Scientist: This 68-residue minibinder covers a patch of helices and loops on interleukin-2 from Aotus nigriceps, where a hydrophobic centre is bordered by charged side chains.

Target: APTSSSTKKTQLQLEHLLLDLQMLLNGINNYKNPKLTRMLTFKFYMPKKATELKHLQCLEEELKPLEEVLNLAQSKNFHLRDTRDIISNINVLVLELKGSETTFTCEYDDDTATIIEFLNGWITFCQSIISTLT

Starting binder: NEEDQEEILDILKRLRKFLKSRPKQAKEVKNFLEELKKEAKEEGIEFSPEAQKLYDEVMKKAEELMKQ

The predicted pose of the binder on its target:
């Protein structure tokens, strides 16, 4: 079936968001500092339900904590390249994708996630939504 | 060594800032501090007086926040 112009834009934005999340995850997985365990100590909230674009509000709310945890991994002798730029891009994409709904309140799961689980969860979200659009 | 001491101090400063911005994660900050101290001990690295003072400051604040 033909794809509308709006749907194609949404799909492209989700593909960019997916790539940005994967770049962060790959950076963390390739991080060879023995202090990685300390970064995995911090927990992130995941939404109880993440099935449609408005649920990206829940990702937006965790972007500041994400940046702060990644900053704890930085040191004089080692830092993750481009993380600030990647997070900035994610923020822009999330704001555009989630829409302007001001009445949506994100409901978070009681079980928290490590940074790895958090990134994988949102990667899976992007893949799931992209699948419904194609 | 001297680079390890500077890294420990830098981590403690960043952790203090983190705790101020996200006080609800005080338990995680305390766990991080304990792990940092354990790792330093295992590597034979003693905290400098400045690092120990900052460690104690952040630990005290984290424990106070956990009581709320």
């Amino acid at each position: 079936a033909p794809t509308s112009s709006s749907t194609k834009k949404t799909q492209l934005q989700l593909e960019h968001l997916l790539l940005d999340l994967q770049m962060l995850l790959n950076g963390i997985n390739n991080y060879k500092n023995p202090k990685l365990t300390r970064m995995l100590t911090f927990k992130f909230y995941m939404p109880k339900k993440a099935t449609e674009l408005k649920h990206l509000q829940c990702l937006e709310e965790e972007l500041k904590p994400l940046e702060e945890v990644l900053n704890l991994a930085q040191s004089k002798n080692f830092h993750l390249r481009d993380t600030r730029d990647i997070i900035s891009n994610i923020n822009v994409l999330v704001l555009e994708l989630k829409g302007s709904e001001t009445t949506f309140t994100c409901e978070y799961d009681d079980d928290t996630a490590t940074i790895i689980e958090f990134l994988n969860g949102w990667i899976t979200f992007c893949q799931s939504i992209i699948s419904t659009l194609t | 060594n001297e680079e390890d001491q500077e890294e420990i101090l830098d981590i403690l400063k960043r952790l203090r800032k983190f705790l101020k911005s996200r006080p609800k994660q005080a338990k995680e900050v305390k766990n991080f501090l304990e792990e940092l101290k354990k790792e330093a001990k295992e590597e034979g690295i003693e905290f400098s007086p400045e690092a120990q003072k900052l460690y104690d400051e952040v630990m005290k604040k984290a424990e106070e926040l956990m009581k709320q």

How do they meet?

Colleague: All structures and binding effects here are computed, not measured. The binder's Phe18 and Phe32 rest against target Phe42, while its Arg22 and Glu39 reach opposite charges at the edges. Substitutions always refer to the binder, and their contact partners to the target.

Scientist: Gln25 hydrogen-bonds to the backbone of target Lys43, and Val29 grazes Phe42. Would you expect Gln25→Phe + Val29→Trp to loosen the hold?

Colleague: Yes, the predicted hold loosens, so the starting binder remains our working design. No reliable pose emerges. Phenylalanine cannot make that side-chain hydrogen bond, and tryptophan may crowd the interface.

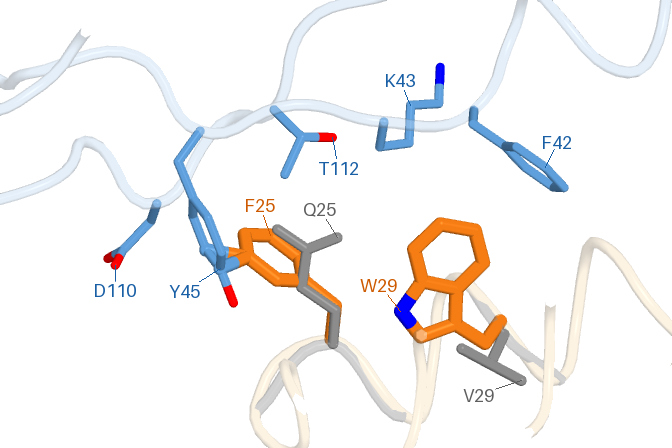
Gln25→Phe + Val29→Trp near target Phe42 and Lys43, with old side chains gray, new ones orange and target residues blue. The close-ups each come from a single predicted structure, whose polar contacts are dashed; some don't hold up in repeat predictions, and the text doesn't count them.

Scientist: Neither Lys20 in helix 1 nor Lys24 in the following loop has a steady partner. Is binding better with Lys20→Gln + Lys24→Glu?

Colleague: Yes, far better by prediction, and this becomes the working design. Glu24 hydrogen-bonds to target Tyr45, while Gln20 stays free. The new bond plausibly helps, though neither substitution is tested alone.

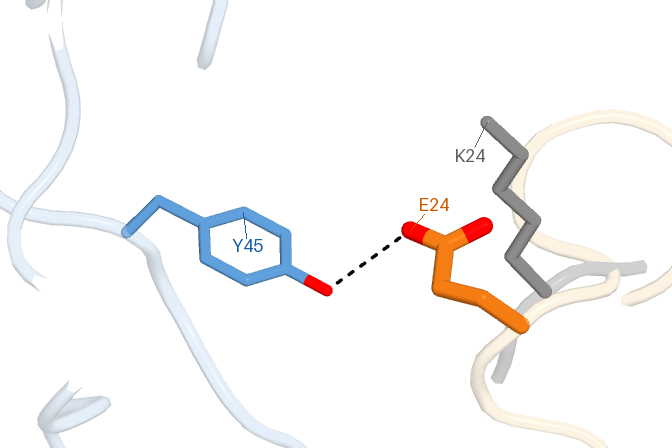
Lys24→Glu beside target Tyr45.

Scientist: In helix 1, Arg14 lies against target Asn71 and Leu72, and Ser21 hydrogen-bonds to Glu68. Does Arg14→Met + Ser21→Glu damage binding?

Colleague: It does; modelled binding suffers, and the variant is dropped. Met14 keeps both contacts, but Glu21 sits near target Glu68, suggesting repulsion. Binder Arg22 also loses its salt bridge to Glu62.

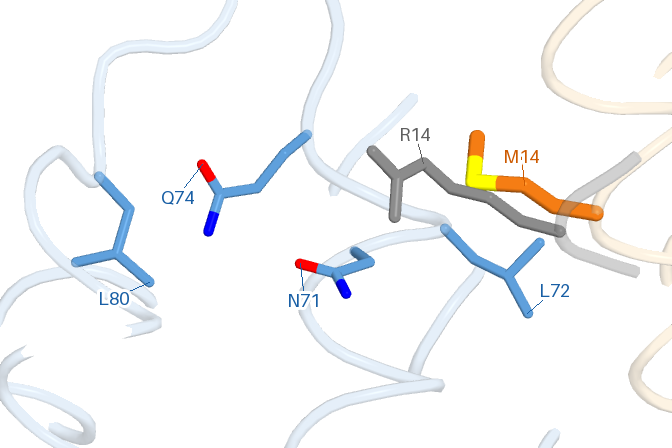
Arg14→Met beside target Asn71 and Leu72.

Scientist: Ser21 still bonds to target Glu68, and Asn31 in helix 2 has no steady contact. Is the Ser21→Glu + Asn31→Lys variant a better binder than the working design?

Colleague: No, they're predicted to be on par, so neither substitution stays. Glu21 now forms a salt bridge with target Lys64, and Lys31 touches Thr41. Losing the bridge from binder Glu28 to Lys43 may offset this.

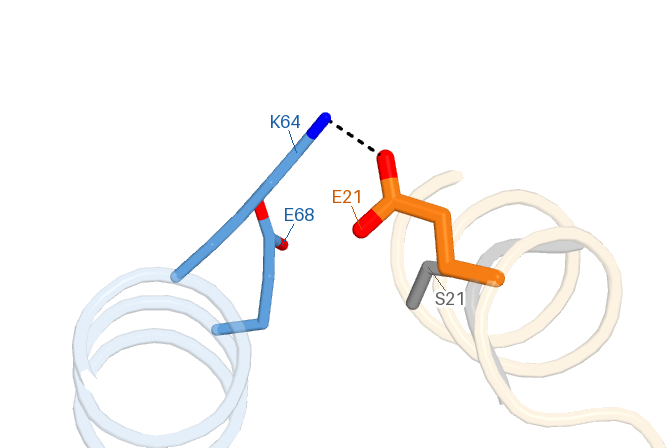
Ser21→Glu with target Lys64 and Glu68.

Scientist: Asp10 has no steady partner, while Arg14 touches target Asn71 and Leu72. Is Asp10→Asn + Arg14→Met likely to be harmful?

Colleague: No, it's computed to be neutral, and the working design stands. Asn10 stays free and Met14 touches the same pair, suggesting that this packing needs no positive charge.

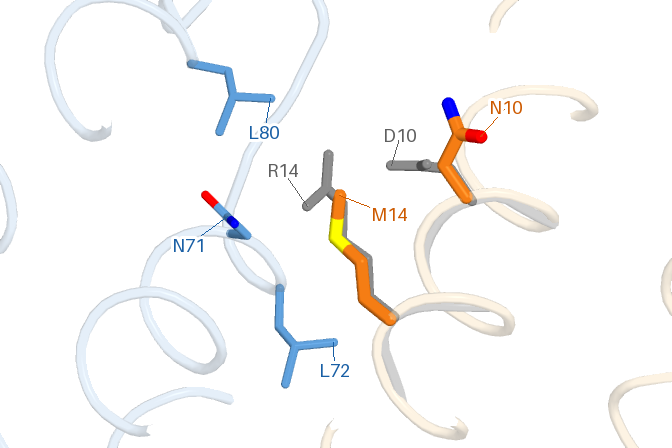
Asp10→Asn + Arg14→Met with target Asn71 and Leu72.

Scientist: Ile11 brushes target Arg38 and Leu72, Lys67 in helix 3 has no steady contact, and Arg14 and Ser21 sit as before. Does Ile11→Thr + Arg14→Met + Ser21→Glu + Lys67→Ala gain or lose affinity?

Colleague: It gains predicted affinity, and all four carry forward. Thr11 skims target Leu72, Met14 keeps its neighbours, and Ala67 is free. Glu21 pairs with Lys64 despite nearby Glu68, and binder Asp4 pairs with Lys76. Both bridges also appear in an earlier neutral variant, so the contacts don't fully explain the gain.

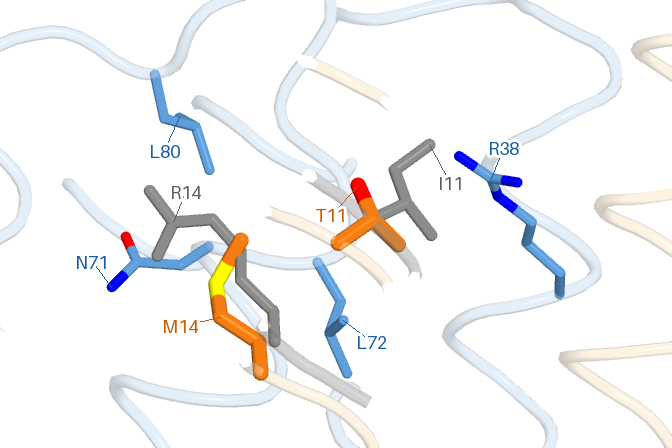
Ile11→Thr + Arg14→Met with target Arg38, Asn71 and Leu72.

Scientist: Phe18 rests on target Phe42 and Glu68, and Phe32, in helix 2, on Arg38, Phe42 and Leu72. Would Phe18→Tyr + Phe32→Ser loosen the hold?

Colleague: Yes, the modelled hold loosens greatly, so both phenylalanines stay. Tyr18 adds target Pro65 and Val69. Ser32 hydrogen-bonds to Thr41 and still meets Phe42, but leaves Arg38 and Leu72. Serine is probably too small to cover that surface.

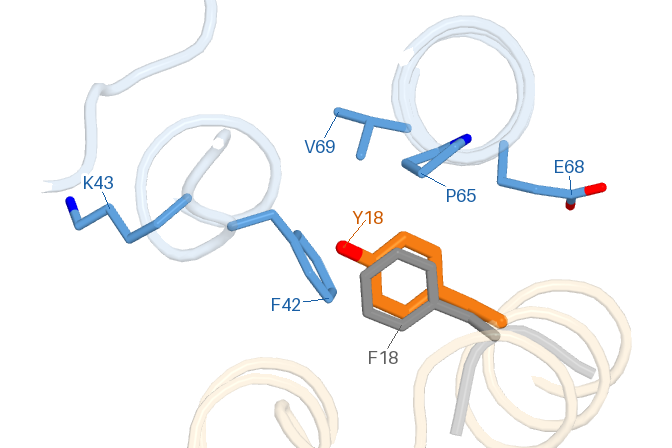
Phe18→Tyr among target Phe42, Pro65, Glu68 and Val69.

Scientist: Gln25 lies against target Lys43 and bonds to its backbone, while Val29 just reaches Phe42. Assess whether Gln25→Glu + Val29→Phe damages binding.

Colleague: It does; predicted binding suffers severely, and both are discarded. There is no dependable pose to inspect. Glutamate lacks glutamine's hydrogen-bond donor, and the ring may not fit, but either explanation is tentative.

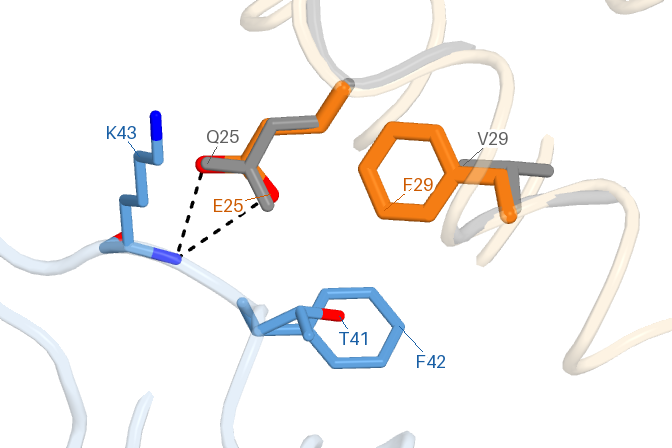
Gln25→Glu + Val29→Phe near target Thr41, Phe42 and Lys43.

Scientist: Glu21 pairs with target Lys64. In the loop, Arg22 pairs with Glu62 and lies against Tyr45 and Pro65. Is binding better with Glu21→Ser + Arg22→Trp?

Colleague: No, it's predicted to be far worse, so we keep the working design. Ser21 has no steady partner, and Trp22 meets target Lys64, Pro65 and Glu68. Aromatic packing apparently cannot replace the lost salt bridges.

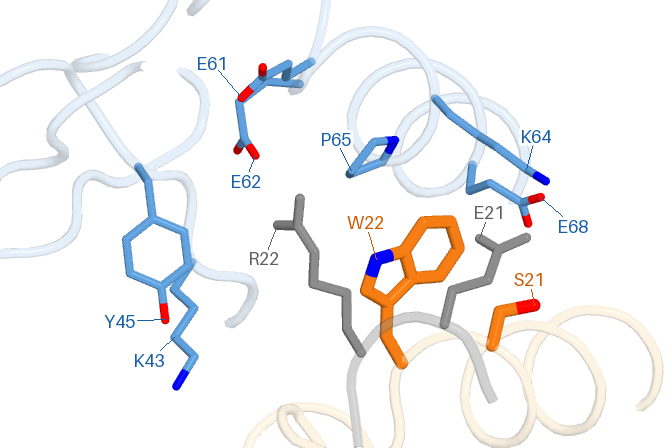
Glu21→Ser + Arg22→Trp with target Glu62, Lys64, Pro65 and Glu68.

Scientist: Met14 touches target Asn71 and Leu72, Glu21 pairs with Lys64, Val29 skims Phe42, and Glu39 touches Lys35 and pairs with Arg38. Does Met14→Lys + Glu21→Lys + Val29→Ser + Glu39→Gln make a better binder?

Colleague: No, a poorer one by prediction, and it is set aside. Lys14 bonds to the target backbone at Asn71 and Gln74, Lys21 pairs with Glu68, Ser29 skims Phe42, and Gln39 bonds to Pro34 and Arg38. These may not repay the lost bridges and binder Arg22's lost contact with Tyr45.

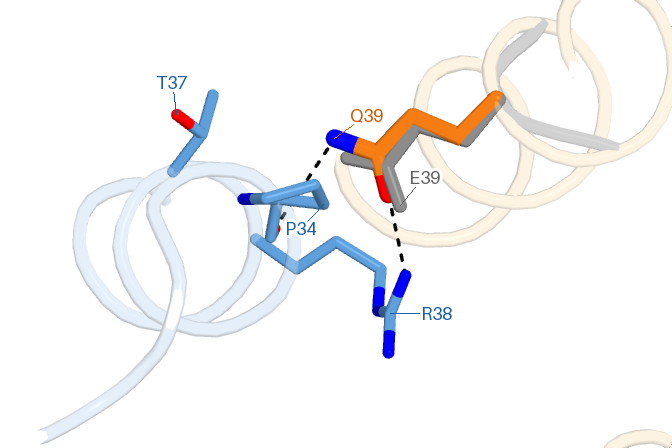
Glu39→Gln near target Pro34 and Arg38.

Scientist: Lys17 sits near the like charge of target Lys64. Glu21 pairs with that lysine but is close to Glu68. Is Lys17→Gln + Glu21→Arg likely to be harmful?

Colleague: No, it's expected to be beneficial, and this becomes the working design. Gln17 hydrogen-bonds to target Glu68, while Arg21 forms a salt bridge with it and lies along Lys64 and Pro65. Replacing two repulsions with attractions probably helps.

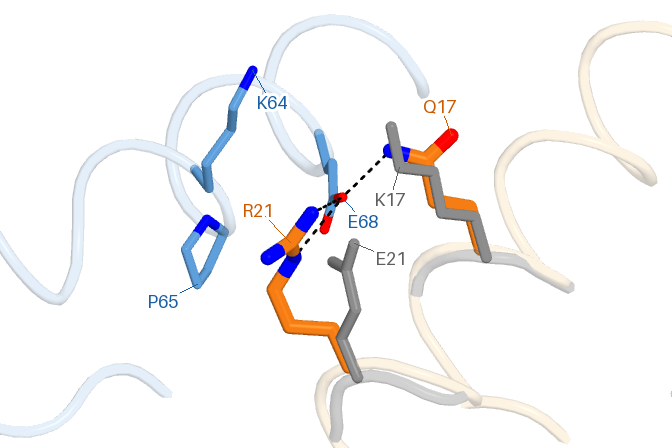
Lys17→Gln + Glu21→Arg with target Lys64, Pro65 and Glu68.

Scientist: Met14 and Leu15 both touch target Leu72, Arg22 pairs with Glu62, and Val29 grazes Phe42. Does Met14→Tyr + Leu15→Glu + Arg22→Tyr + Val29→Phe gain or lose affinity?

Colleague: Computed affinity falls sharply, and none is kept. The pose is uncertain, but placing a charge beside a hydrophobic residue and removing a salt bridge are both plausible costs.

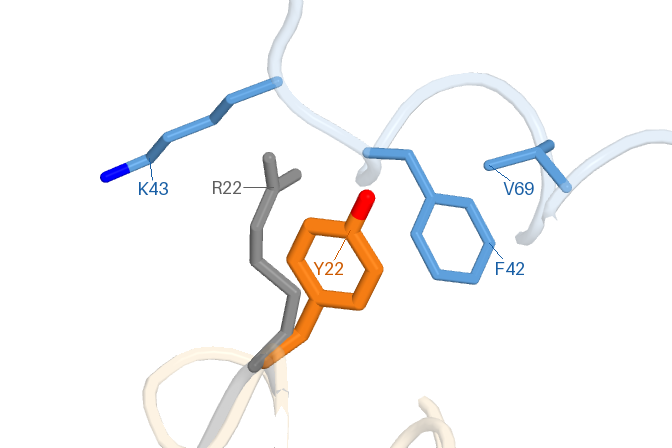
Arg22→Tyr with target Phe42, Lys43 and Val69.

Scientist: With Arg22 still on target Tyr45, Pro65 and Glu62, and Val29 by Phe42, would Arg22→His + Val29→Tyr loosen the hold?

Colleague: Yes, the predicted hold is far looser, so the working design stays. His22 touches target Tyr45 and bonds to the Lys43 backbone, while Tyr29 meets Thr41 and Phe42. The Glu62 bridge is gone, probably because histidine is shorter and mostly uncharged.

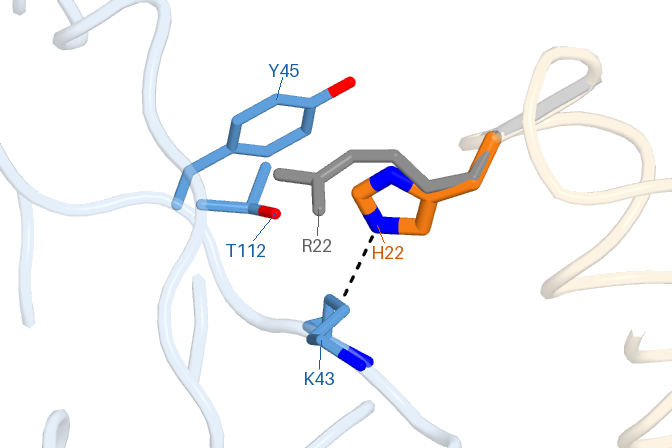
Arg22→His near target Lys43 and Tyr45.

Scientist: Arg21 pairs with target Glu68, and Gln25 holds the Lys43 backbone. Does Arg21→Lys + Gln25→Ser damage binding?

Colleague: It does; modelled binding suffers badly, and the variant is dropped. No trustworthy pose results. Charge and polarity are preserved, so side-chain reach or shape may matter at one or both positions.

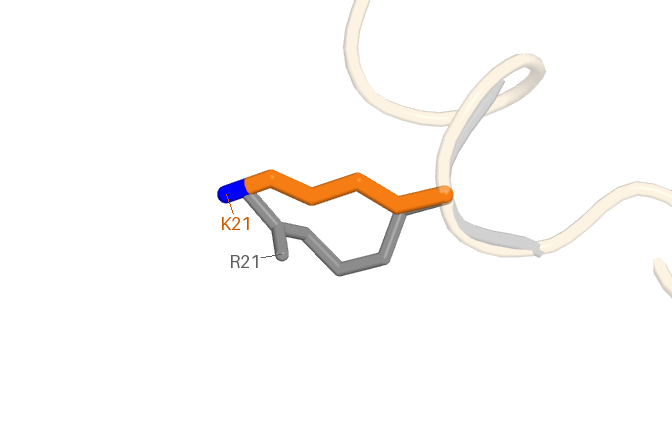
Arg21→Lys on the binder, with no target residues drawn.

Scientist: Thr11 skims target Leu72 and Val29 skims Phe42, while Arg22 and Glu39 pair with Glu62 and Arg38 respectively. Is binding better with Thr11→Trp + Arg22→Ile + Val29→Leu + Glu39→Tyr?

Colleague: No, far worse in the prediction, and nothing carries forward. The binder shifts: Trp11 and Leu29 meet target Phe42, Ile22 meets Lys43, Tyr45 and Thr112, and Tyr39 hardly reaches Arg38. The two lost bridges may help position it.

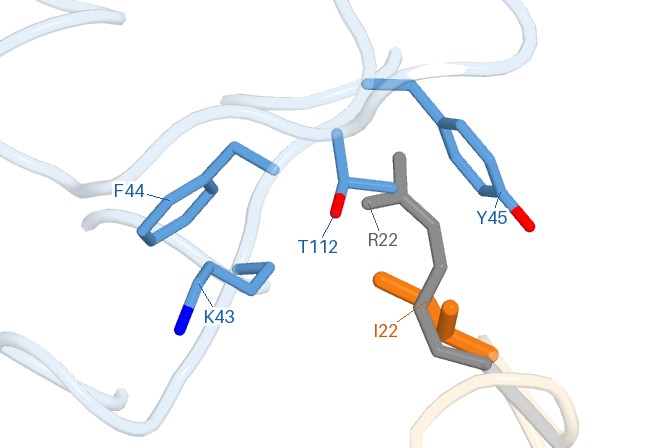
Arg22→Ile near target Lys43, Tyr45 and Thr112.

Scientist: Phe18 rests on target Phe42 and Glu68, and Glu39 pairs with Arg38. Does Phe18→Tyr + Glu39→Leu beat the working design?

Colleague: No, they're computed to be on par, so it isn't adopted. Tyr18 adds target Pro65 and Val69, and Leu39 touches Lys35 and Met39. Binder Glu35 and Glu42 now pair with target Arg38 and Lys35, perhaps compensating for the lost bridge.

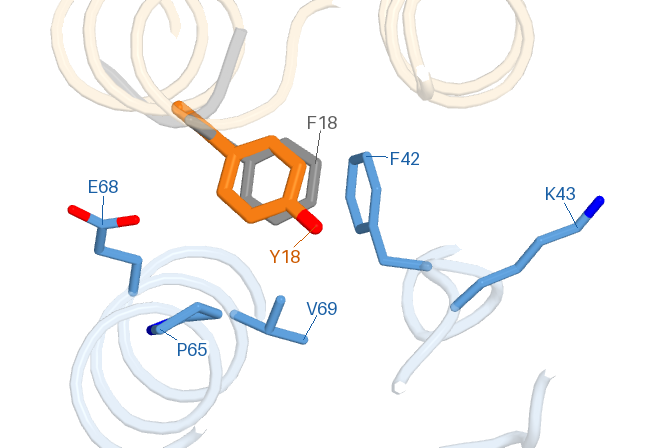
Phe18→Tyr with target Phe42, Pro65 and Val69.

Scientist: Asn1 is free, Met14 touches target Asn71 and Leu72, Gln17 bonds to Glu68, and Phe18 sits as before. Is Asn1→Ser + Met14→Lys + Gln17→Lys + Phe18→Tyr likely to be harmful?

Colleague: No, it's predicted to be neutral, leaving the working design in place. Ser1 is free, Lys14 keeps both neighbours, Lys17 only grazes target Glu68, and Tyr18 meets Phe42 and Val69. The hydrogen bond from position 17 seems dispensable in this combination.

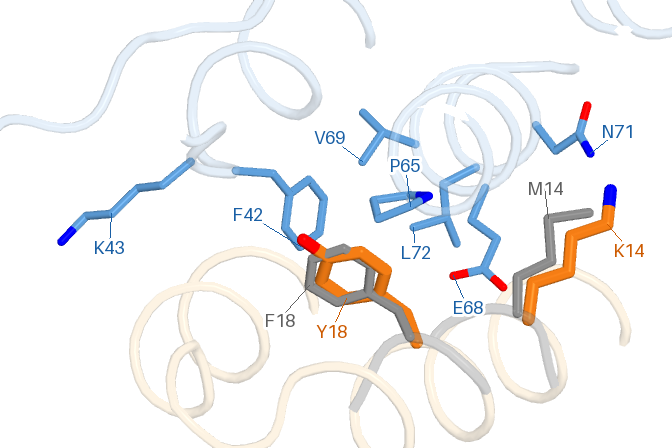
Met14→Lys + Phe18→Tyr with target Phe42, Val69, Asn71 and Leu72.

Scientist: Which design is best overall?

Colleague: The one carrying Ile11→Thr + Arg14→Met + Lys17→Gln + Lys20→Gln + Ser21→Arg + Lys24→Glu + Lys67→Ala. It is predicted to bind far better than the start, with a confidently modelled interface.

Final binder: NEEDQEEILDTLKMLRQFLQRRPEQAKEVKNFLEELKKEAKEEGIEFSPEAQKLYDEVMKKAEELMAQ

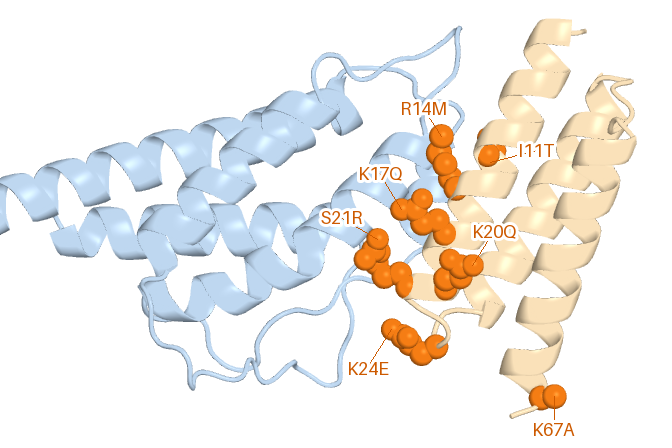
The final complex, with the target pale blue, the binder pale orange and side chains that differ from the start as orange spheres.

Scientist: What does this target want from a binder?

Colleague: The predictions favor aromatic cover over target Phe42: phenylalanine or tyrosine at binder position 18, and phenylalanine at 32. Beside target Leu72, they favor keeping Leu15 and a long side chain at 14, charged or not.

Around that centre, they favor Arg21 for target Glu68, Arg22 for Glu62, Glu24 for Tyr45, Gln25 for the Lys43 backbone, and an acidic side chain within reach of Arg38.

They argue against replacing binder Arg22 or Gln25, shrinking Phe32 or enlarging Val29. Every variant doing so has weaker predicted binding, although each carries other substitutions, so the individual preferences remain inferences.